# Swapping side chains in a minibinder for pyroglutamyl-peptidase I

The target is pyroglutamyl-peptidase I from Pentapetalae.

Target sequence: MGSEGPKSVTIHVTGFKKFHGVAQNPTETTVNSLKDFVKKRGLPAGVTLGSCTVLETAGEGGLPTLLKVIESESSSENSSNNGQVIWLHLGVNSGSTKFAIESLAVNEATFRCADELGWQPQRLPIVPEDGGINQARKTSCSAEGILEFLKKKGFEVTMSDDAGRFVCNYVYYHSLRFAEKKGHKSIFVHVPTFNRVNQETQMEFVVALLEAIASTC

Starting minibinder: SKLTLKELIKLAEKRLKVFRKLYKVRKKFEAKAEGMSGEEREEYLAAIKEFFNAKKNHVTDDTNITEAEIEKQFEKYRKARKEYGLSAEDN

Computed backbone of the complex, before any changes:
Amino acid sequence: MGSEGPKSVTIHVTGFKKFHGVAQNPTETTVNSLKDFVKKRGLPAGVTLGSCTVLETAGEGGLPTLLKVIESESSSENSSNNGQVIWLHLGVNSGSTKFAIESLAVNEATFRCADELGWQPQRLPIVPEDGGINQARKTSCSAEGILEFLKKKGFEVTMSDDAGRFVCNYVYYHSLRFAEKKGHKSIFVHVPTFNRVNQETQMEFVVALLEAIASTC
Amino acid sequence: SKLTLKELIKLAEKRLKVFRKLYKVRKKFEAKAEGMSGEEREEYLAAIKEFFNAKKNHVTDDTNITEAEIEKQFEKYRKARKEYGLSAEDN
């Protein structure tokens, strides 16, 4: 009874540009290489890699790009295949040695430093209409299923319910909101720097992550 | 909530336009600080930080604000800060 859902799954992937304190963002490198890497490795039948987009590491700088991709890909991909559409966001956590599957985003912007447009809000609701800064939006992806799949493949991965309160959480909260409106799904995964987990391993991880998402949707 | 995705995109683009204007003006003011030293420089940079964060936190969708208007508002803020002692606790 496991995969009784739609026959096709399209997964769109985003990453982030470099920012203060992170001269090389592994997610930018990964996202820019992903289409070529997947072409060589292949994906399971019924799984399609959609758009691959690198966002500015700024709350208000990244949001229009994200929304435009969501709008554009919703009208062309979803109507054609009548399948599931999933948004996978990748962001770097410089302090971690493990991949982290983020189960939720919180409606709070409290930036520990200024973003790339110089904005550093404190205790500001991301979407005031949703309620206060303690309001959360949870992924409708099976975070536990994705975690288990990746652990069986031997990856160092954990579950997280704290994506922080910086640009990653900001983007994730908006993505969860818009995915809900579109009948899509959204999930955020934090990755270590290349110094902790090299590029080859991170590319292998992302392909396995695409498989995990598709097998558990 | 009741806005279409296309309307939300337009709103986000308008907000970004204002954010880029604010950032451009902020960098211009920060460049002036390179000619300052000591307590004057520290107080000037603090005023910049406070003003531009407050502006960004309360950005409306109005894209009519010009760089000249932003500069005028900052100078008014600095004058008020000096006259009323509205310094952020940066002493």
């Amino acid at each position: 009874m496991g995969s009784e859902g739609p026959k096709s799954v399209t997964i769109h992937v985003t990453g982030f540009k470099k920012f203060h304190g992170v001269a090389q963002n592994p997610t930018e490198t990964t996202v820019n290489s992903l289409k070529d890497f997947v072409k060589k490795r292949g994906l399971p039948a019924g799984v399609t890699l959609g758009s691959c987009t690198v966002l500015e590491t700024a709350g208000e700088g990244g949001l229009p790009t994200l929304l435009k991709v969501i709008e554009s890909e919703s009208s062309s991909e979803n109507s054609s295949n009548n399948g599931q559409v999933i948004w996978l966001h990748l962001g770097v956590n410089s302090g971690s040695t493990k991949f982290a599957i983020e189960s939720l985003a919180v409606n709070e912007a409290t930036f520990r430093c200024a973003d790339e447009l110089g904005w550093q809000p404190q205790r500001l609701p991301i979407v005031p209409e949703d309620g206060g800064i303690n309001q959360a939006r949870k992924t409708s992806c099976s975070a536990e299923g994705i975690l288990e799949f990746l652990k069986k493949k031997g990856f160092e991965v954990t579950m997280s319910d704290d994506a922080g309160r910086f640009v990653c959480n900001y983007v994730y909260y908006h993505s969860l909101r818009f995915a809900e409106k579109k009948g899509h799904k959204s999930i955020f995964v934090h990755v270590p720097t290349f110094n902790r987990v090299n590029q080859e391993t991170q590319m292998e991880f992302v392909v396995a992550l695409l498989e995990a998402i598709a097998s558990t949707c | 909530s009741k806005l279409t995705l296309k309307e939300l995109i337009k709103l986000a683009e308008k907000r970004l336009k204002v954010f880029r204007k604010l950032y451009k003006v902020r960098k211009k003011f920060e460049a002036k600080a390179e000619g300052m030293s000591g307590e004057e420089r520290e107080e000037y940079l603090a005023a910049i930080k406070e003003f531009f964060n407050a502006k960004k936190n309360h950005v409306t969708d109005d894209t009519n604000i010009t760089e000249a208007e932003i500069e005028k508002q900052f100078e008014k803020y600095r004058k008020a800060r000096k006259e009323y002692g509205l310094s952020a606790e940066d002493n």

Every structure and binding outcome here comes from computation, not experiment.

## 1. Mutant A88P

A88P is predicted to be neutral. Binder position 88 lies in a loop, where neither alanine nor proline stays in contact with the target. The starting sequence remains the best design so far.

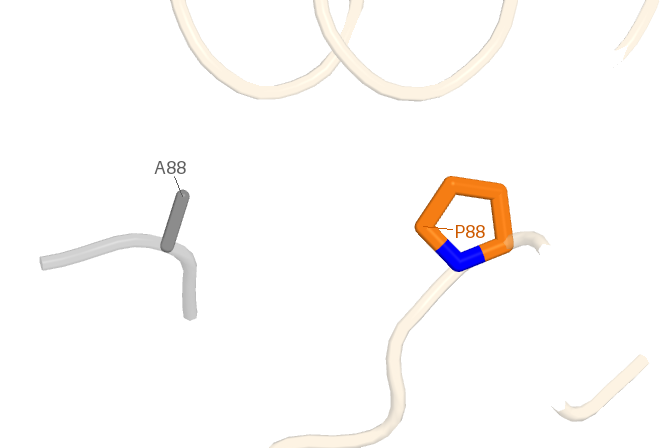
A88P, with the old binder overlaid on the new pose, the old side chain gray and the new one orange; target residues, blue in close-ups, are too distant to appear. Throughout, dashed lines are the polar contacts of just the one model drawn; the text goes by what most predictions agree on, which may be fewer bonds.

## 2. Mutant L16A

L16A is predicted to boost binding. On the binder's first helix, Leu16 rests against target Gly61 and Pro64, while alanine reaches only Pro64. The smaller side chain may let its neighbors settle: binder Glu13 now meets Pro64, and binder Arg20 hydrogen-bonds to the Gly61 backbone. Although hydrogen bonds to target Gly118 and Gln120 are lost, L16A carries forward.

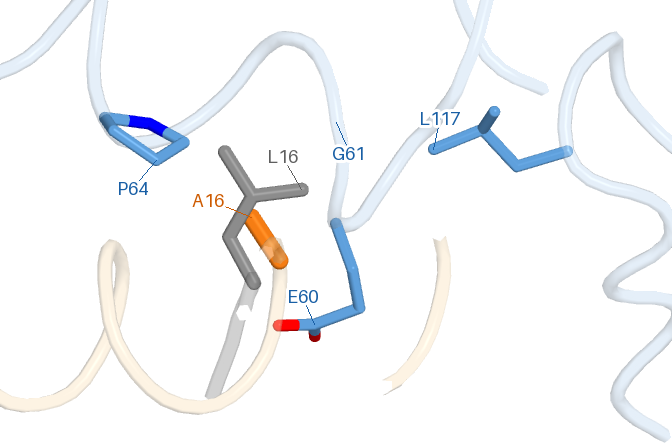
L16A beside target Glu60, Gly61, Pro64 and Leu117.

## 3. Mutant K56M

K56M scores above the best design so far and is kept. On the binder's second helix, Lys56 lies against target Gly118 and Trp119; methionine retains only Trp119. A flexible, nonpolar chain plausibly suits that aromatic ring. Shifts elsewhere may also contribute, as binder Leu5 and Leu8 pick up target Lys182 and Lys181, respectively.

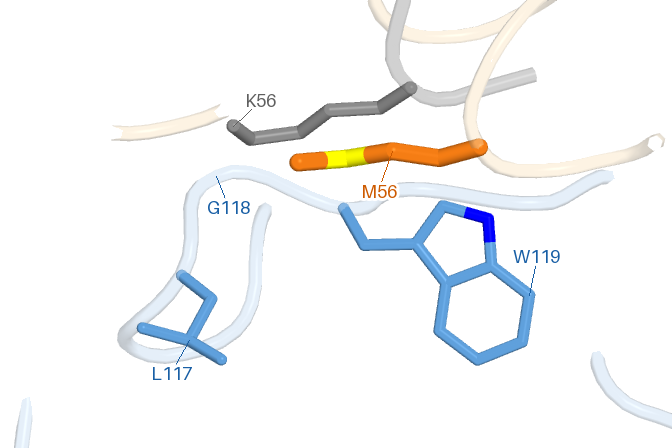
K56M with target Leu117, Gly118 and Trp119.

## 4. Mutant A12E, Y23M, N53S

Together, A12E, Y23M and N53S are predicted to diminish binding sharply. On the binder's first helix, Glu12 keeps alanine's contacts with target Leu63 and Pro64 but brings a like charge near target Glu60. Binder Met23 loses tyrosine's contact with target Gly118, and Ser53, on the second helix, drops asparagine's hydrogen bond to the target's Gln120 backbone. Any of these could contribute.

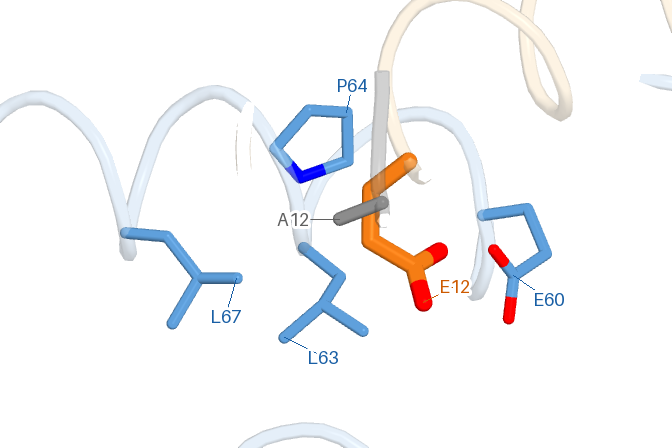
A12E among target Glu60, Leu63, Pro64 and Leu67.

## 5. Mutant K6R, A16V, F19R

The combination of K6R, A16V and F19R scores far below the best design so far. On the binder's first helix, Arg6 and Arg19 form salt bridges with target Glu71 and Glu60, which their predecessors simply touched, and Val16 adds contact with Glu60. The new charge pairs evidently do not compensate, perhaps for the lost aromatic ring or valine's branched bulk.

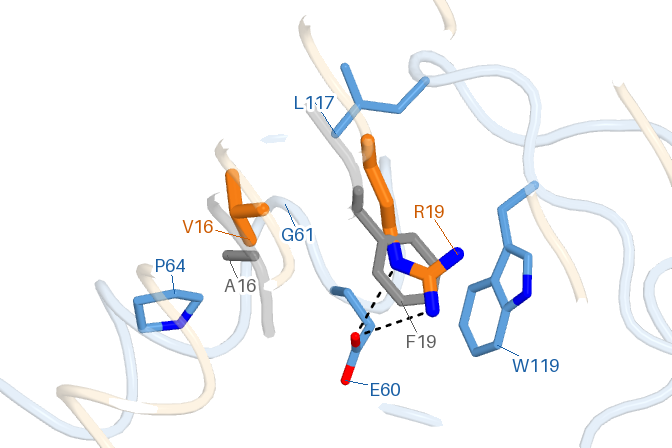
F19R and A16V near target Glu60, Pro64 and Trp119.

## 6. Mutant A12E, R15K, R26L

A12E, R15K and R26L are predicted to be neutral as a set and are not kept. Binder Lys15 preserves arginine's salt bridge with target Glu60, while binder Leu26 gives up a hydrogen bond to the target's Gly118 backbone. Binder Glu12 again sits near Glu60, so this like-charge pairing appears tolerable in at least one setting.

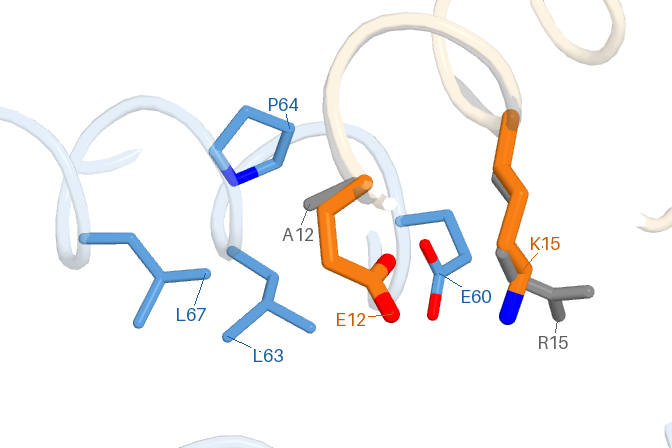
A12E and R15K alongside target Glu60, Leu63, Pro64 and Leu67.

## 7. Mutant F19R

On its own, F19R is predicted to be deleterious. Binder Phe19 nestles against target Glu60 and Trp119. Arginine keeps both partners, adds a salt bridge to Glu60 and reaches target Leu117. More contacts need not mean a better fit: a rigid, nonpolar ring probably suits this spot better than a charge that must shed water to enter.

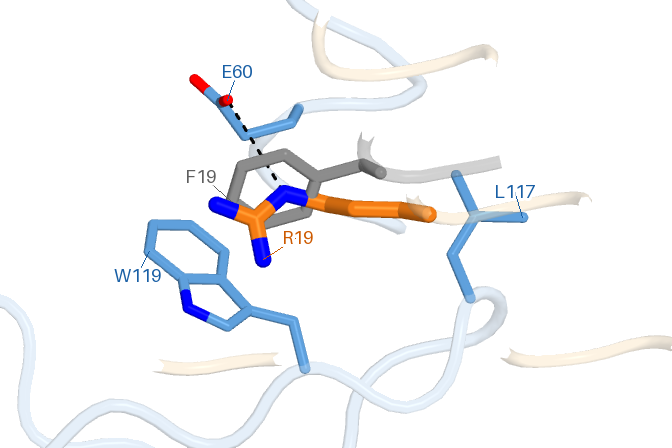
F19R with target Glu60, Leu117 and Trp119.

## 8. Mutant Y23L, N53Q, M56H

With Y23L, N53Q and M56H, the mutant scores below the best design so far. Binder His56 stays against target Trp119 and adds a hydrogen bond to the target's Gly118 backbone. However, binder Leu23 lacks tyrosine's reach to Gly118, and binder Gln53 lets go of target Gln120. Glutamine has the same amide as asparagine, so length seems to matter for that contact.

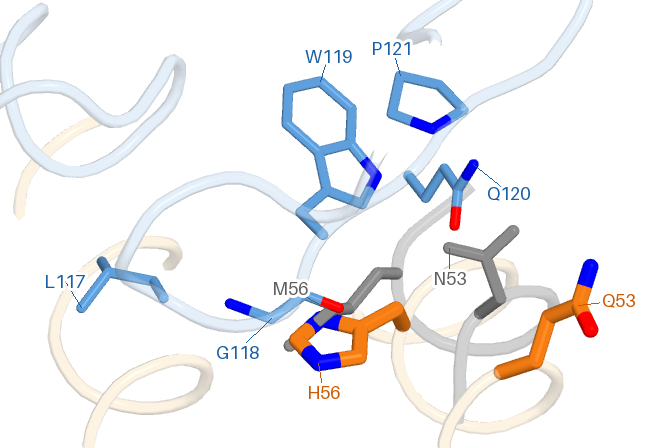
M56H and N53Q along the target loop from Leu117 to Pro121.

## 9. Mutant A16V, Y23L, M56H

Combining A16V, Y23L and M56H is predicted to be strongly deleterious. Binder Leu23 again loses target Gly118, which binder His56 now touches without a hydrogen bond. Binder Val16 keeps target Pro64, but the bond from binder Arg20 to target Gly61 disappears. Comparison with mutant 8 casts suspicion on valine, although the two also differ at position 53.

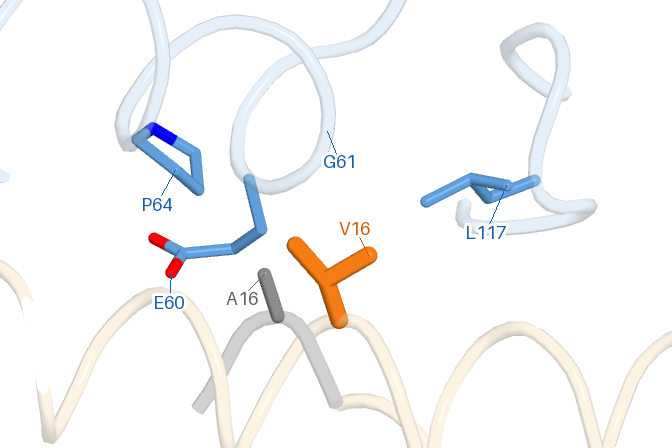
A16V facing target Glu60, Gly61, Pro64 and Leu117.

## 10. Mutant F19Y

F19Y is predicted to diminish binding. Tyrosine retains phenylalanine's contacts with target Glu60 and Trp119 and gains a hydrogen bond to Trp119. Farther away, binder Leu5 and Leu8 lose target Lys182 and Lys181. The added hydroxyl may be costly to bury, or may nudge the helix.

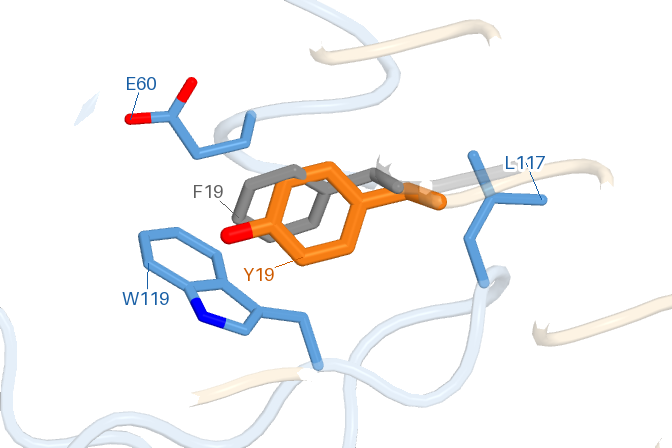
F19Y next to target Glu60, Leu117 and Trp119.

## 11. Mutant M56D

M56D scores below the best design so far. Aspartate still touches target Trp119, but a short, negatively charged side chain probably makes a poorer partner for the ring than methionine does. Binder Arg26 also loses its hydrogen bond to target Gly118.

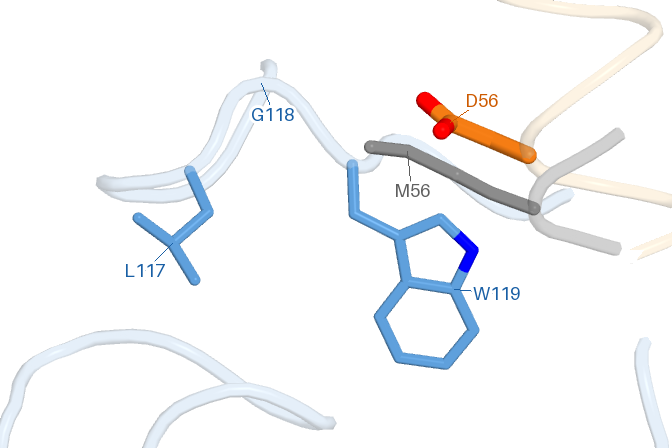
M56D beside target Leu117, Gly118 and Trp119.

## 12. Mutant F19R, Y23L, N57G

The swaps F19R, Y23L and N57G are predicted to be deleterious together. Binder Arg19 again pairs with target Glu60, while binder Leu23 only grazes the loop that tyrosine rested on. On the binder's second helix, Gly57 has no side chain to replace asparagine's hydrogen bond to target Trp119 or its contact with target Leu124. The individual costs cannot be separated.

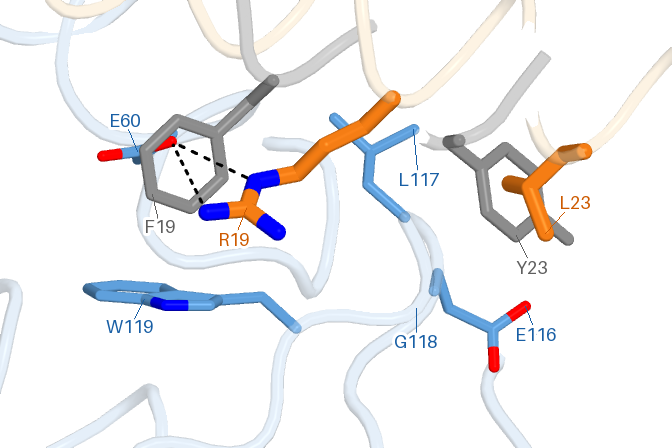
F19R and Y23L with target Glu60 and Glu116 through Trp119.

## 13. Mutant R26Q, M56K, E89S

R26Q, M56K and E89S are jointly predicted to boost binding, and all three carry forward. Binder Gln26 surrenders arginine's hydrogen bond to target Gly118. The restored binder Lys56 lies along target Trp119, as methionine did, and also bonds to the backbone of target Leu117 and Gly118. Binder loop position 89 makes no lasting contact before or after.

Why might lysine do well now, given mutant 3? Removing Arg26 may leave it freer to use that backbone, but no mutant isolates the effect.

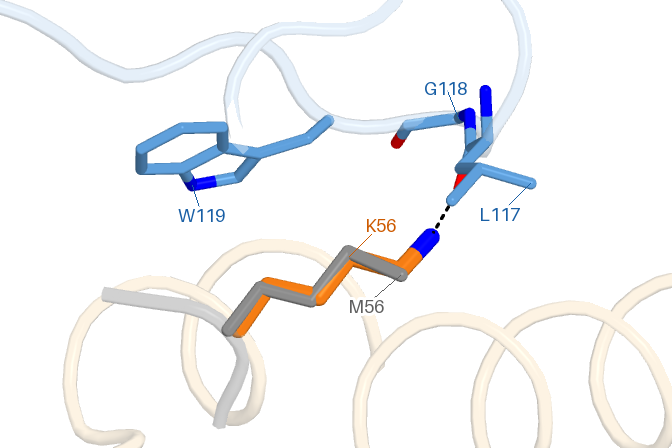
M56K against target Leu117, Gly118 and Trp119.

## 14. Mutant F19Y

In this new background, F19Y scores below the best design so far. Tyrosine meets target Glu60 and Trp119 just as phenylalanine does, this time without a hydrogen bond. Binder Lys2 moves near the like charge of target Lys181, but the local contacts do not explain the drop.

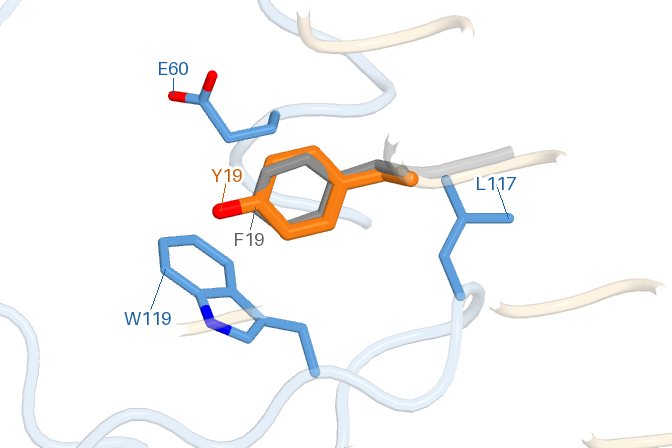
F19Y amid target Glu60, Leu117 and Trp119.

## 15. Mutant F19R, Y23H, N53T

F19R, Y23H and N53T are predicted to diminish binding greatly. Binder Arg19 forms its salt bridge with target Glu60, but binder His23 only brushes the loop around target Leu117, and binder Thr53 loses target Gln120. As in mutants 4 and 8, disturbing positions 23 and 53 together may loosen the modelled hold on this loop.

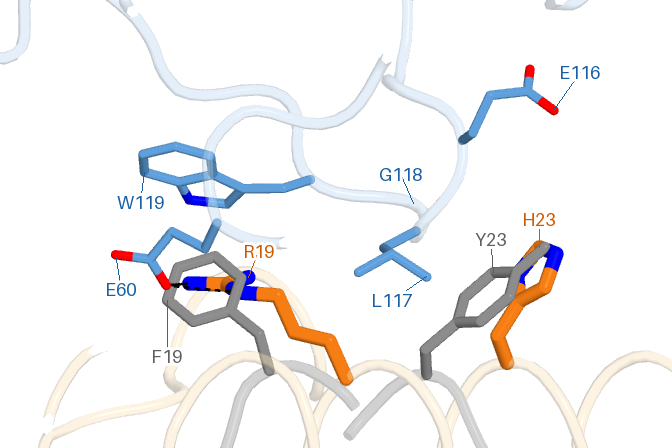
F19R and Y23H near target Glu60 and Glu116 through Trp119.

## 16. Mutant R20L

R20L is predicted to be deleterious. From the binder's first helix, Arg20 forms a salt bridge with target Glu56, hydrogen-bonds to the target's Gly61 backbone and leans on target Leu117. Leucine can make neither polar interaction and scarcely reaches Leu117, which likely explains the loss.

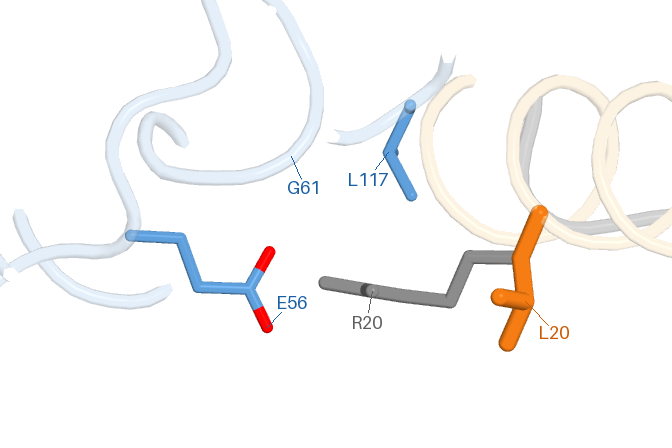
R20L with target Glu56, Gly61 and Leu117.

## The final design and what the target wants

Mutant 13 is the best overall, scoring far above the start with a confidently predicted interface. It carries L16A, R26Q and E89S, with position 56 back to lysine.

Final sequence: SKLTLKELIKLAEKRAKVFRKLYKVQKKFEAKAEGMSGEEREEYLAAIKEFFNAKKNHVTDDTNITEAEIEKQFEKYRKARKEYGLSASDN

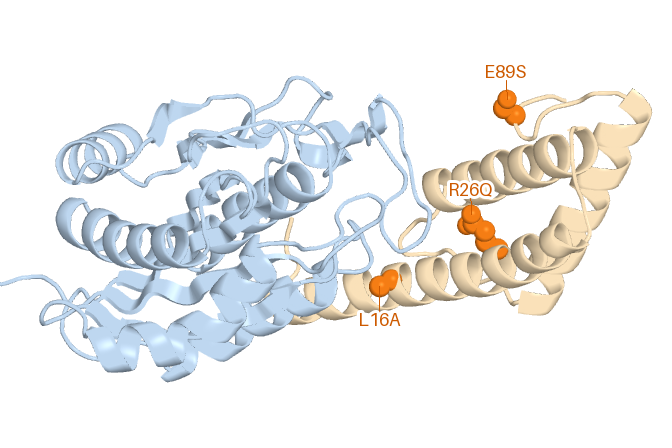
The final complex, with the target pale blue, the binder pale orange and side chains that differ from the start as orange spheres.

On the binder's first helix, the predictions favor a small alanine at 16 against target Pro64, phenylalanine at 19 against target Glu60 and Trp119, and arginine at 20 reaching target Glu56 and Gly61. Single swaps support each choice. The binder's nonpolar Leu5, Leu8, Ile9 and Ala12 cover the target's helices, while its Glu13 and Arg15 pair with target Lys68 and Glu60, though none of these is tested alone.

Along the target's Leu117–Gln120 loop, the predictions favor keeping the binder's aromatic Tyr23 and hydrogen-bonding Asn53 and Asn57, on the evidence of combined swaps. At binder position 56 they favor a long side chain against target Trp119: methionine in the earlier background, or lysine bonded to the loop's backbone in the final one.

The predictions argue against arginine or tyrosine at 19, leucine at 20, aspartate at 56 and, probably, extra bulk at 16. They favor preserving a side chain's fit over adding a salt bridge or hydrogen bond at its expense.